# Fitting a nanobody to a crystallin surface

An arginine projected from a strand of the target, a beta/gamma crystallin 'Greek key' domain-containing protein, and met a glutamate, a phenylalanine and a lysine of the starting nanobody. Every verdict on binding below came from scoring a predicted interface, so neither structures nor outcomes were measured.

Target sequence: MTSTGMNMMSKHRGSYRMRIYERENFGGQVSELMDDCDNIMDRFRMSNCMSCNVMEGHWLMYEQPQYRGRMMYVRPGEYRNFMHMGSSSMRFMSMRRITDSCY

Starting nanobody: QVQLQESGGGLVQAGGSLRLSCAASGYISSIIETAWYRQAPGKEREFVAAINSDGSTKYADSVKGRFTISRDNAKNTVYLQMNSLKPEDTAVYYCAAISVVLGDVEIYWGQGTQVTVSS

Co-folded model of the target and the binder:
């Protein structure tokens, strides 16, 4: 469908914002992201992310830098830990936005 | 609810090209992103390329300029055109789709297709 002047529902460059935390339950070092991050150690001197608060956007979180390892999808909300299907809690080192636009 | 089938893998000499296909079936209207990952023996699975429902794309640095992801909506198929192949590209390539239904998110994986690049 055309994107011009239409509905704002599809404004895909929308906002992307989350806070990542070094420890579970929002503990330890905190950093804020508004864009993809291929290595939180390089960007923030943060060894890993064990909890996060997603304020805006949908994201994929990866265990290793450069979007490697196991991944987890997150959306707006609080994640005090990253338990997945009864597994041990995951920890992440990179993340990317899932960008969605009308065209 | 979504099934993915990869195809197009095979043996190719370095410098050659291959095109991988990921055909989707089932409840495909729920897919917001389709991506390719690859895994070489003894290594972790790594991201290769993604295409969102709006057509925007993202590539891993190691494949930028050589690989192109695209979609044919009429066939419900996502392609990975791989040019200038190197032995380092040897891996099983997996297709993955992110599906959203009523706020629930699922990630579906294909079975994988082998790509082998000989020197």
């Amino acid at each position: 469908m055309t994107s011009t002047g239409m509905n704002m529902m599809s404004k895909h460059r929308g906002s992307y914002r989350m806070r990542i935390y070094e420890r579970e339950n929002f503990g330890g070092q905190v950093s804020e992201l508004m864009d993809d991050c291929d290595n939180i150690m390089d960007r923030f001197r943060m060894s890993n992310c064990m909890s996060c608060n997603v304020m805006e956007g949908h994201w994929l979180m990866y265990e290793q830098p450069q979007y490697r390892g196991r991944m987890m999808y997150v959306r707006p909300g609080e994640y005090r830990n990253f338990m997945h299907m009864g597994s041990s809690s995951m920890r992440f080192m990179s993340m990317r936005r899932i960008t969605d636009s009308c065209y | 609810q979504v099934q993915l089938q990869e195809s197009g893998g095979g043996l190719v000499q370095a410098g050659g090209s291959l095109r991988l296909s990921c055909a989707a079936s089932g409840y495909i209207s729920s897919i917001i992103e389709t991506a390719w990952y690859r895994q070489a023996p003894g290594k972790e699975r790594e991201f290769v390329a993604a295409i969102n429902s709006d057509g925007s794309t993202k590539y891993a640095d190691s494949v930028k300029g050589r690989f192109t992801i695209s979609r044919d909506n009429a066939k419900n198929t996502v392609y990975l055109q791989m040019n200038s192949l190197k032995p380092e590209d040897t891996a099983v390539y997996y297709c993955a789709a992110i599906s959203v239904v009523l706020g629930d998110v699922e990630i579906y994986w294909g079975q994988g297709t082998q790509v082998t690049v000989s020197s």

That arginine was target Arg96, counting sequentially along each chain rather than by an antibody scheme. The site also held a hydrophobic patch of strand residues, Leu60, Tyr62, Met71 and Tyr73, and charged loop residues including Asp36, Arg75 and Asp100. In each round, a script mutated the working design, meaning the best nanobody so far.

## Round 1: Gly103Leu/Ile107Phe

Gly103Leu/Ile107Phe came out behind the start in the prediction. In the binder's CDR3 loop, the Gly103 backbone had hydrogen-bonded to target Arg75, while Ile107 rested against target Met71. The variant could not be placed reliably, leaving the cause unclear.

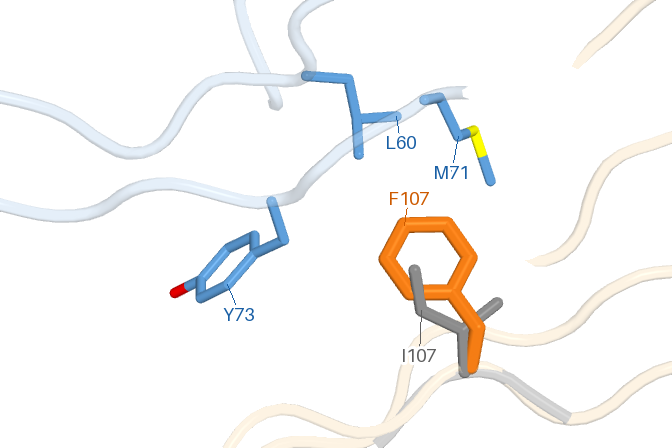
Ile107Phe overlaid on the earlier pose, with the old side chain gray, the new one orange, and target Leu60, Met71 and Tyr73 blue. Dashes in these pictures mark polar contacts in a single prediction; a bond that most other predictions lack is treated as absent in the text.

## Round 2: Glu33Gly/Ala50Lys

Predicted binding was far weaker with Glu33Gly/Ala50Lys. Binder Glu33, in CDR1, had formed a salt bridge with target Arg96, which Ala50 in CDR2 just grazed. No dependable pose emerged, but removing an acid and adding a positive charge beside an arginine plausibly turned attraction into repulsion.

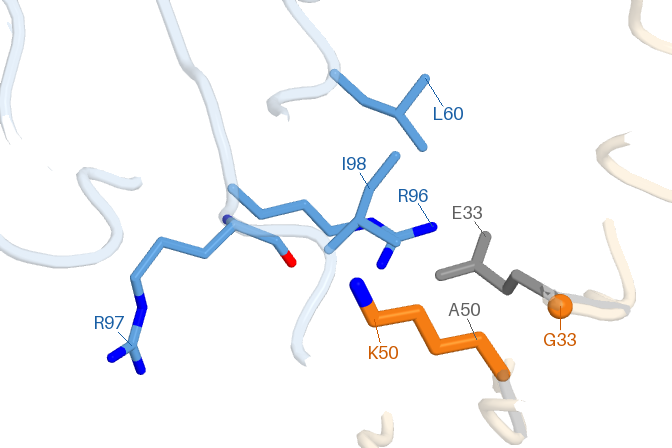
Glu33Gly/Ala50Lys overlaid on the earlier pose, near target Leu60, Arg96 and Ile98.

## Round 3: Asp54Ser/Asp104Glu

Asp54Ser/Asp104Glu had a positive predicted effect and became the working design. In CDR2, Asp54 had brushed target Thr99 and Ser101, whereas serine brushed target Asp100. Either acid at CDR3 position 104 only skimmed target Arg75. Removing a negative charge near Asp100 may have helped, but such faint contacts explained little.

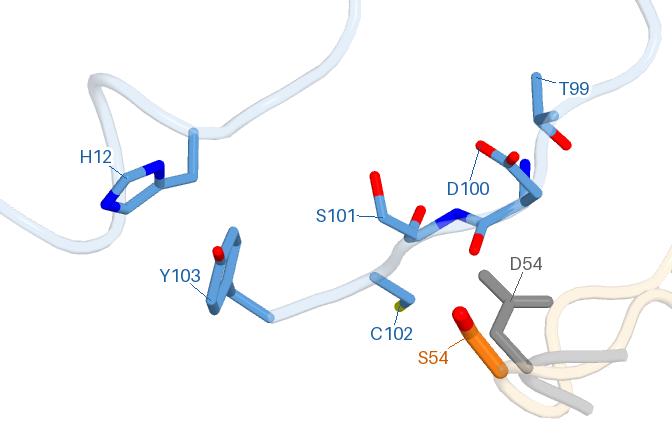
Asp54Ser beside target Thr99, Asp100 and Ser101.

## Round 4: Glu33Ala/Lys58Asn

Glu33Ala/Lys58Asn was expected to reduce affinity sharply. Binder Glu33 had paired with target Arg96, while Lys58 in CDR2 bridged to target Asp36 and lay against Tyr67 and Arg96. The new pose was uncertain, but neither short, neutral replacement could form a salt bridge, a likely reason for the loss.

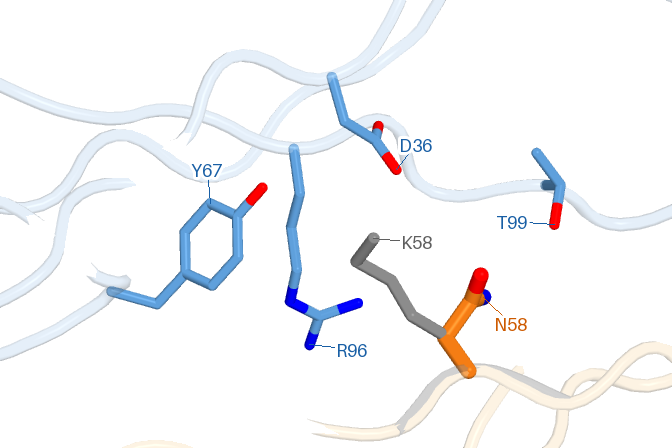
Lys58Asn overlaid on the earlier pose, among target Asp36, Tyr67 and Arg96.

## Round 5: Val100Met/Glu104Asp

Val100Met/Glu104Asp came out far ahead in the prediction and was carried forward. In CDR3, Val100 had lacked a steady partner, but the longer methionine reached target His58 and Tyr103. The restored Asp104 formed a salt bridge with target Arg75, which glutamate had only skimmed.

Elsewhere, binder Ile32 settled against target Ile98, and binder Glu46 lost its salt bridge to target Arg68. The new contacts probably outweighed that loss, though neither mutation was tested alone.

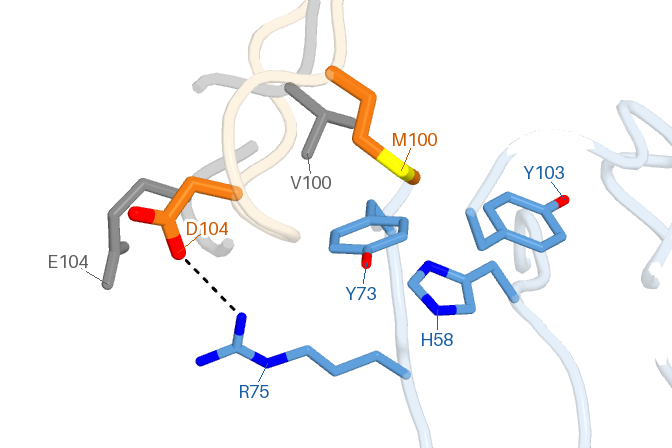
Val100Met/Glu104Asp with target His58, Arg75 and Tyr103.

## Round 6: Ile32Leu/Val105Trp

The predicted effect of Ile32Leu/Val105Trp was strongly negative. CDR1 position 32 left target Ile98 and Asp100 for Tyr103. In CDR3, Trp105 kept valine's contact with target Tyr73, added target Ile98 and His58, and hydrogen-bonded to the histidine. Meanwhile, binder Ile98 lost target Ile98, and binder Met100 lost His58, suggesting that the bulky ring displaced its neighbours.

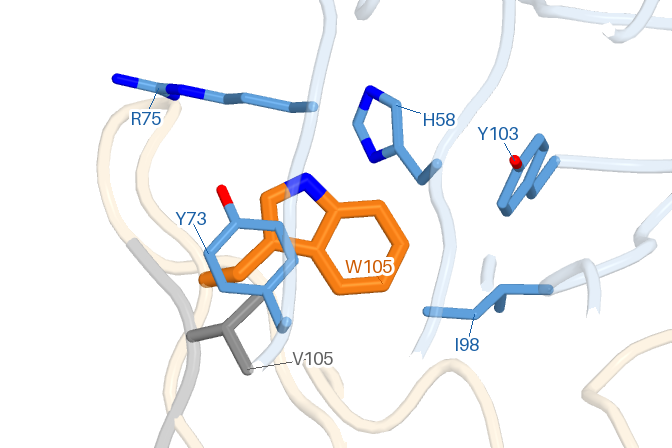
Val105Trp among target His58, Tyr73 and Ile98.

## Round 7: Met100Val/Asp104Ser

Met100Val/Asp104Ser scored far below the working design. Neither new residue held a steady contact, so CDR3 gave up its packing against target His58 and Tyr103 and its salt bridge to Arg75. The pose also shifted, parting binder Ile32, Glu44 and Lys58 from target Ile98, Gly69 and Tyr67, respectively. This stretch of CDR3 may therefore have helped seat the whole nanobody.

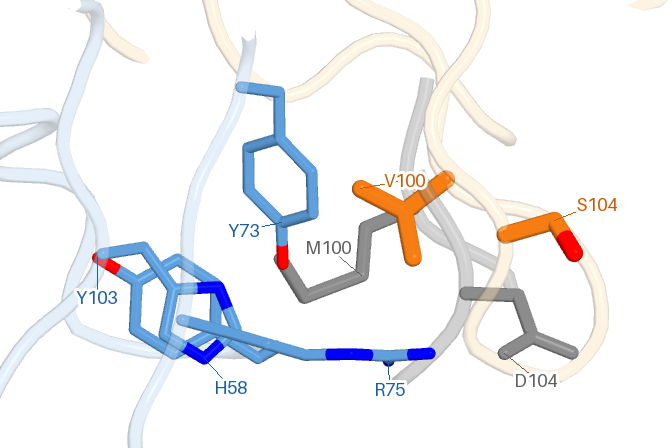
Met100Val/Asp104Ser near target His58, Arg75 and Tyr103.

## Round 8: Lys58Tyr/Met100Arg

With Lys58Tyr/Met100Arg, predicted binding was much weaker. Tyrosine could not replace the lysine's charge pairing with target Asp36, and arginine brought a charge where methionine had leaned on target His58 and Tyr103. Either could have hurt, and there was no trustworthy pose to inspect.

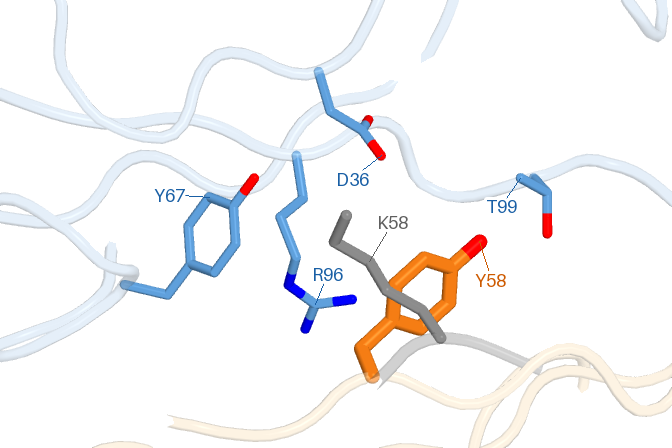
Lys58Tyr beside target Asp36, Tyr67 and Arg96.

## Round 9: Ser54Tyr/Ile98Lys

Ser54Tyr/Ile98Lys fell far behind in the prediction. Binder Ser54 had no lasting contact at this stage, while Ile98 in CDR3 had nestled against the target's own Ile98. Burying a lysine there would probably be costly, although the variant's placement was unresolved and the tyrosine could also have contributed.

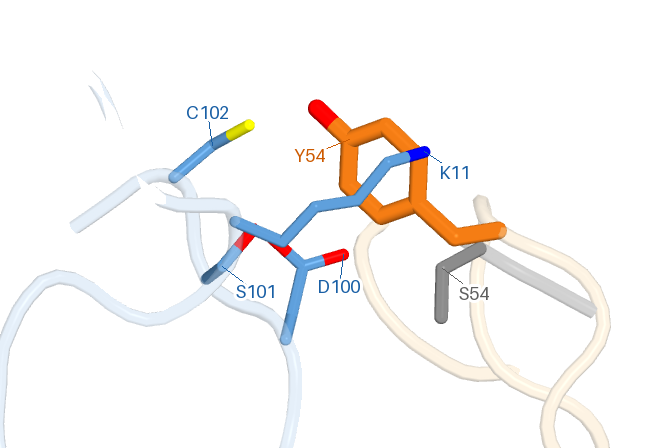
Ser54Tyr overlaid on the earlier pose, near target Asp100, Ser101 and Cys102.

## Round 10: Ser53Gln/Met100Ala

Ser53Gln/Met100Ala was expected to reduce affinity greatly. Ser53 in CDR2 had hydrogen-bonded to target Asp100, but the longer glutamine merely grazed Asp100 and Cys102. Alanine, apparently too short, lost methionine's contacts with target His58 and Tyr103.

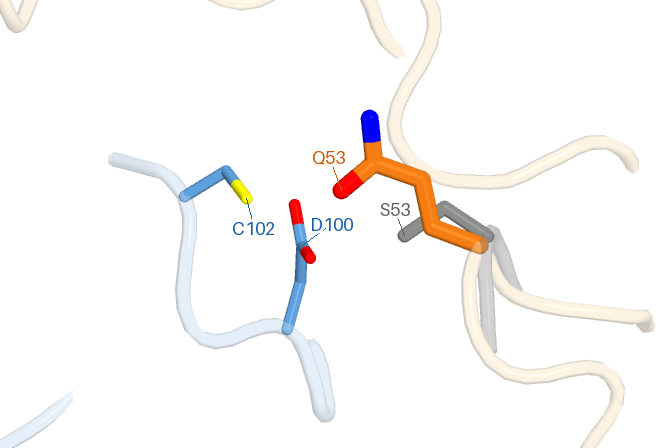
Ser53Gln with target Asp100 and Cys102.

## Round 11: Ile32Asn/Ile107Glu

Ile32Asn/Ile107Glu had a large negative predicted effect. Binder Ile32 had sat against target Ile98 and Asp100, and binder Ile107 against target Met71. No convincing pose was found, but polar replacements likely suited the greasy isoleucine and methionine partners poorly.

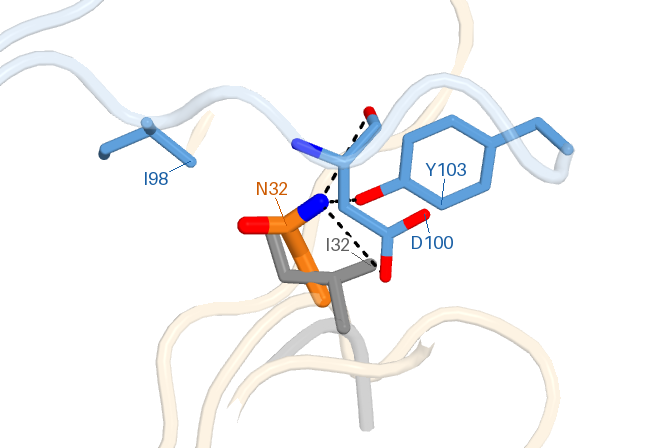
Ile32Asn near target Ile98, Asp100 and Tyr103.

## Round 12: Ser54Thr/Lys58Ile

Ser54Thr/Lys58Ile scored far below the working design. Neither serine nor threonine at binder position 54 engaged the target steadily. Isoleucine hardly reached target Asp36, losing lysine's salt bridge and its packing against target Tyr67 and Arg96, which made it the likelier cause. Binder Glu46 regained its bridge to target Arg68, but binder Ile32 slipped off target Ile98.

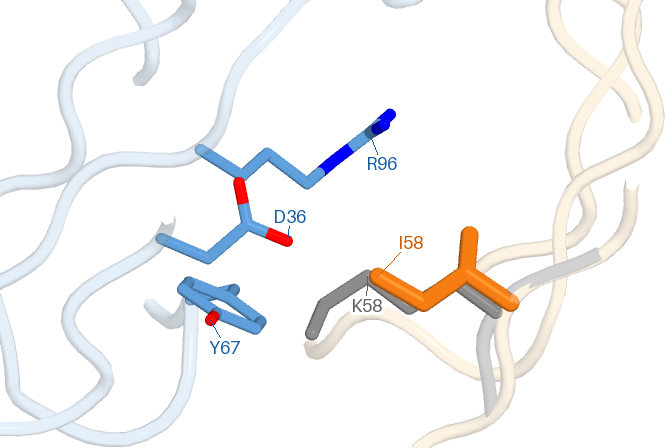
Lys58Ile among target Asp36, Tyr67 and Arg96.

## Round 13: Ile32Phe/Ala50Leu

Predicted binding weakened greatly with Ile32Phe/Ala50Leu. Both mutations added bulk, one where isoleucine had fitted against target Ile98 and Asp100, the other where alanine had lightly touched target Arg96. Crowding was plausible, though no reliable structure confirmed it.

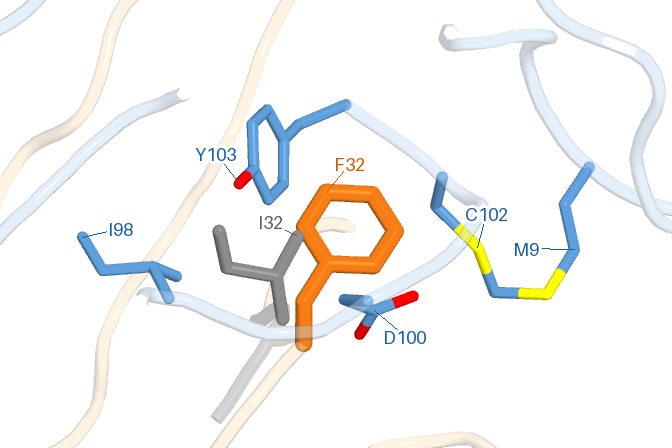
Ile32Phe beside target Ile98, Asp100 and Tyr103.

## Round 14: Lys58His/Gly103Arg

The prediction put Lys58His/Gly103Arg far behind. Histidine, shorter and mostly neutral, was an unlikely substitute for lysine opposite target Asp36. The new arginine added positive charge where glycine's backbone had bonded to target Arg75. With the pose uncertain, repulsion there remained an inference.

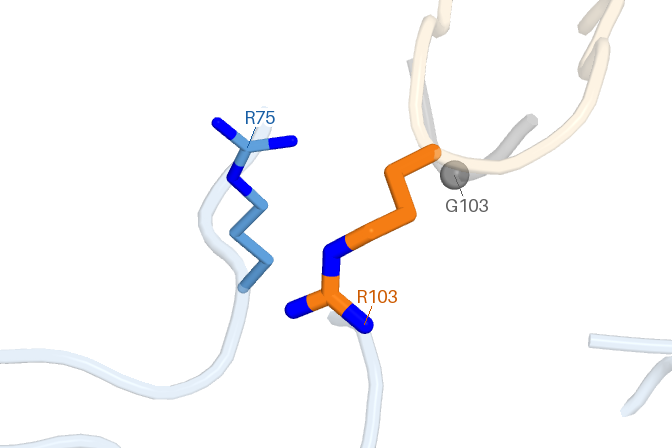
Gly103Arg overlaid on the earlier pose, next to target Arg75.

## Round 15: Ile32Pro/Ser53Asn

A steep drop in affinity was expected from Ile32Pro/Ser53Asn. Proline may have distorted CDR1 where it had met target Ile98 and Asp100, and asparagine may have missed serine's hydrogen bond to that aspartate. The modelled complex was too doubtful to tell.

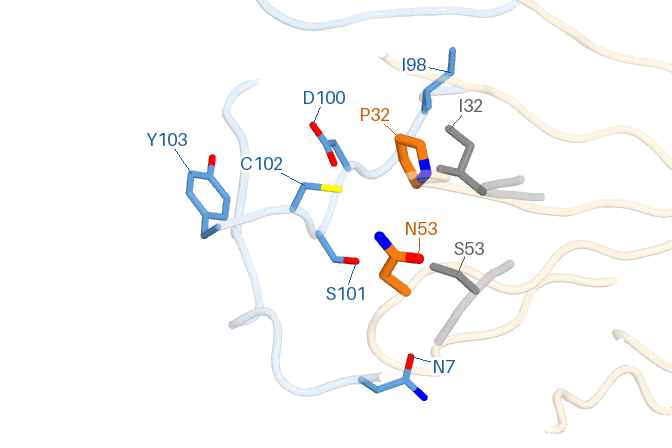
Ile32Pro/Ser53Asn with target Ile98, Asp100 and Tyr103.

## Round 16: Met100Trp/Asp104Tyr

For Met100Trp/Asp104Tyr, the predicted effect was strongly negative. Tryptophan retained methionine's partners, target His58 and Tyr103, but tyrosine traded the salt bridge with target Arg75 for a glancing touch. Binder Ser53 gained a backbone hydrogen bond to target Asp100, while binder Ile32 lost target Ile98. Larger rings apparently did not mean a better fit.

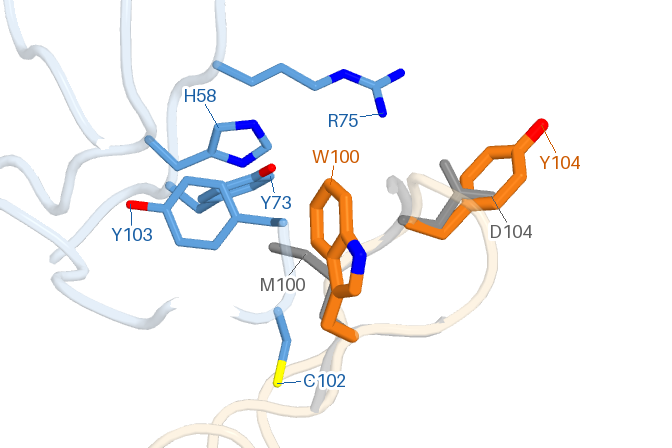
Met100Trp/Asp104Tyr near target His58, Arg75 and Tyr103.

## Round 17: Gly103Asp/Ile107Phe

Gly103Asp/Ile107Phe was expected to enhance affinity and became the working design. Where isoleucine had met only target Met71, the broader phenylalanine spanned Leu60, Met71 and Tyr73. Binder Asp103 kept the backbone hydrogen bond to target Arg75, although binder Asp104 lost its salt bridge there.

Phe107 had also appeared in round 1, alongside Leu103. The contrast suggested that aspartate suited the arginine's surroundings better than leucine, but positions 54 and 100 had changed in the meantime too.

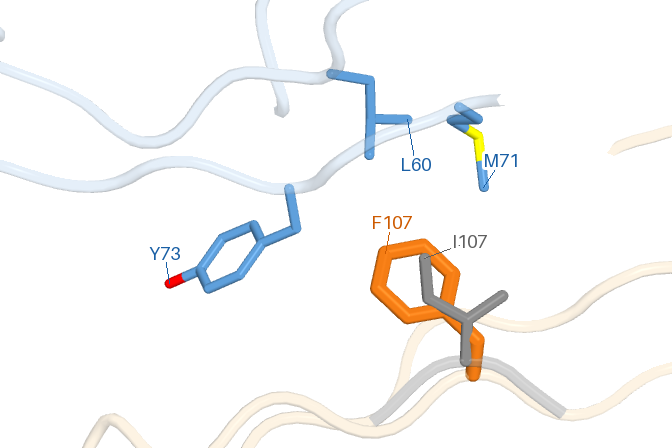
Ile107Phe with target Leu60, Met71 and Tyr73.

## Round 18: Met100Asn/Asp103Tyr

Met100Asn/Asp103Tyr scored far below the new working design. Methionine had rested on target His58 and Ser101, whereas asparagine only brushed target Tyr103. The binder's new tyrosine kept the backbone bond to target Arg75 and leaned on target Tyr103, seemingly too little to offset the lost packing and negative charge.

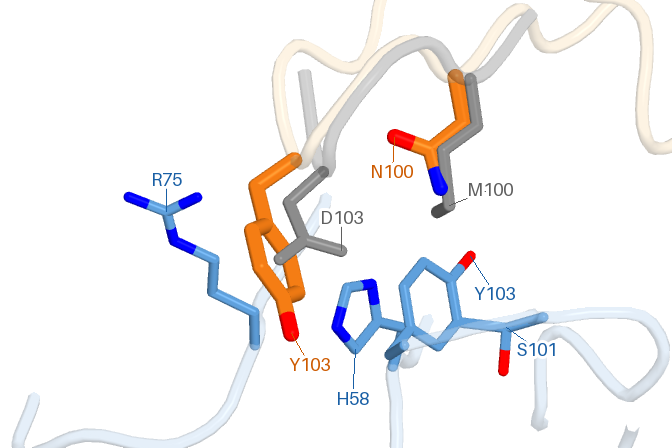
Met100Asn/Asp103Tyr among target His58, Arg75, Ser101 and Tyr103.

## What this target wants from a binder

The round 17 design was the best of the series, with predicted binding far stronger than the start and a confidently modelled interface. It carried Asp54Ser/Val100Met/Gly103Asp/Ile107Phe.

Final nanobody: QVQLQESGGGLVQAGGSLRLSCAASGYISSIIETAWYRQAPGKEREFVAAINSSGSTKYADSVKGRFTISRDNAKNTVYLQMNSLKPEDTAVYYCAAISMVLDDVEFYWGQGTQVTVSS

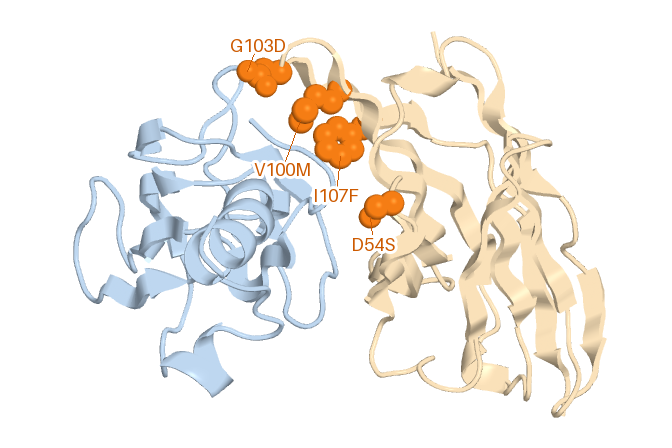
The final complex, with the target pale blue, the binder pale orange and side chains that differ from the start as orange spheres.

The predictions favored complementary charges: binder Glu33 opposite target Arg96, and binder Lys58 reaching target Asp36 while lying along Tyr67 and Arg96. Near target Arg75, they preferred an acidic stretch of CDR3 offering a backbone hydrogen bond. Small polar residues in CDR2, Asn52, Ser53 and Ser54, supplied hydrogen bonds to target Thr99 and Asp100.

They also favored hydrophobic side chains of fitting size: binder Ile32 and Ile98 against target Ile98, a flexible Met100 against target His58, a compact Val105 on target Tyr73, and Phe107 across the hydrophobic patch. The framework, never mutated, added Tyr37, Phe47 and Trp109 against target Tyr62, Tyr67 and Met71, respectively.

Because mutations came in pairs, these preferences remained inferences. Still, the predictions argued against stripping the charges at binder positions 33 and 58, enlarging 50, 53 or 105, replacing Ile32 or Met100, and putting polar residues at 98 or 107.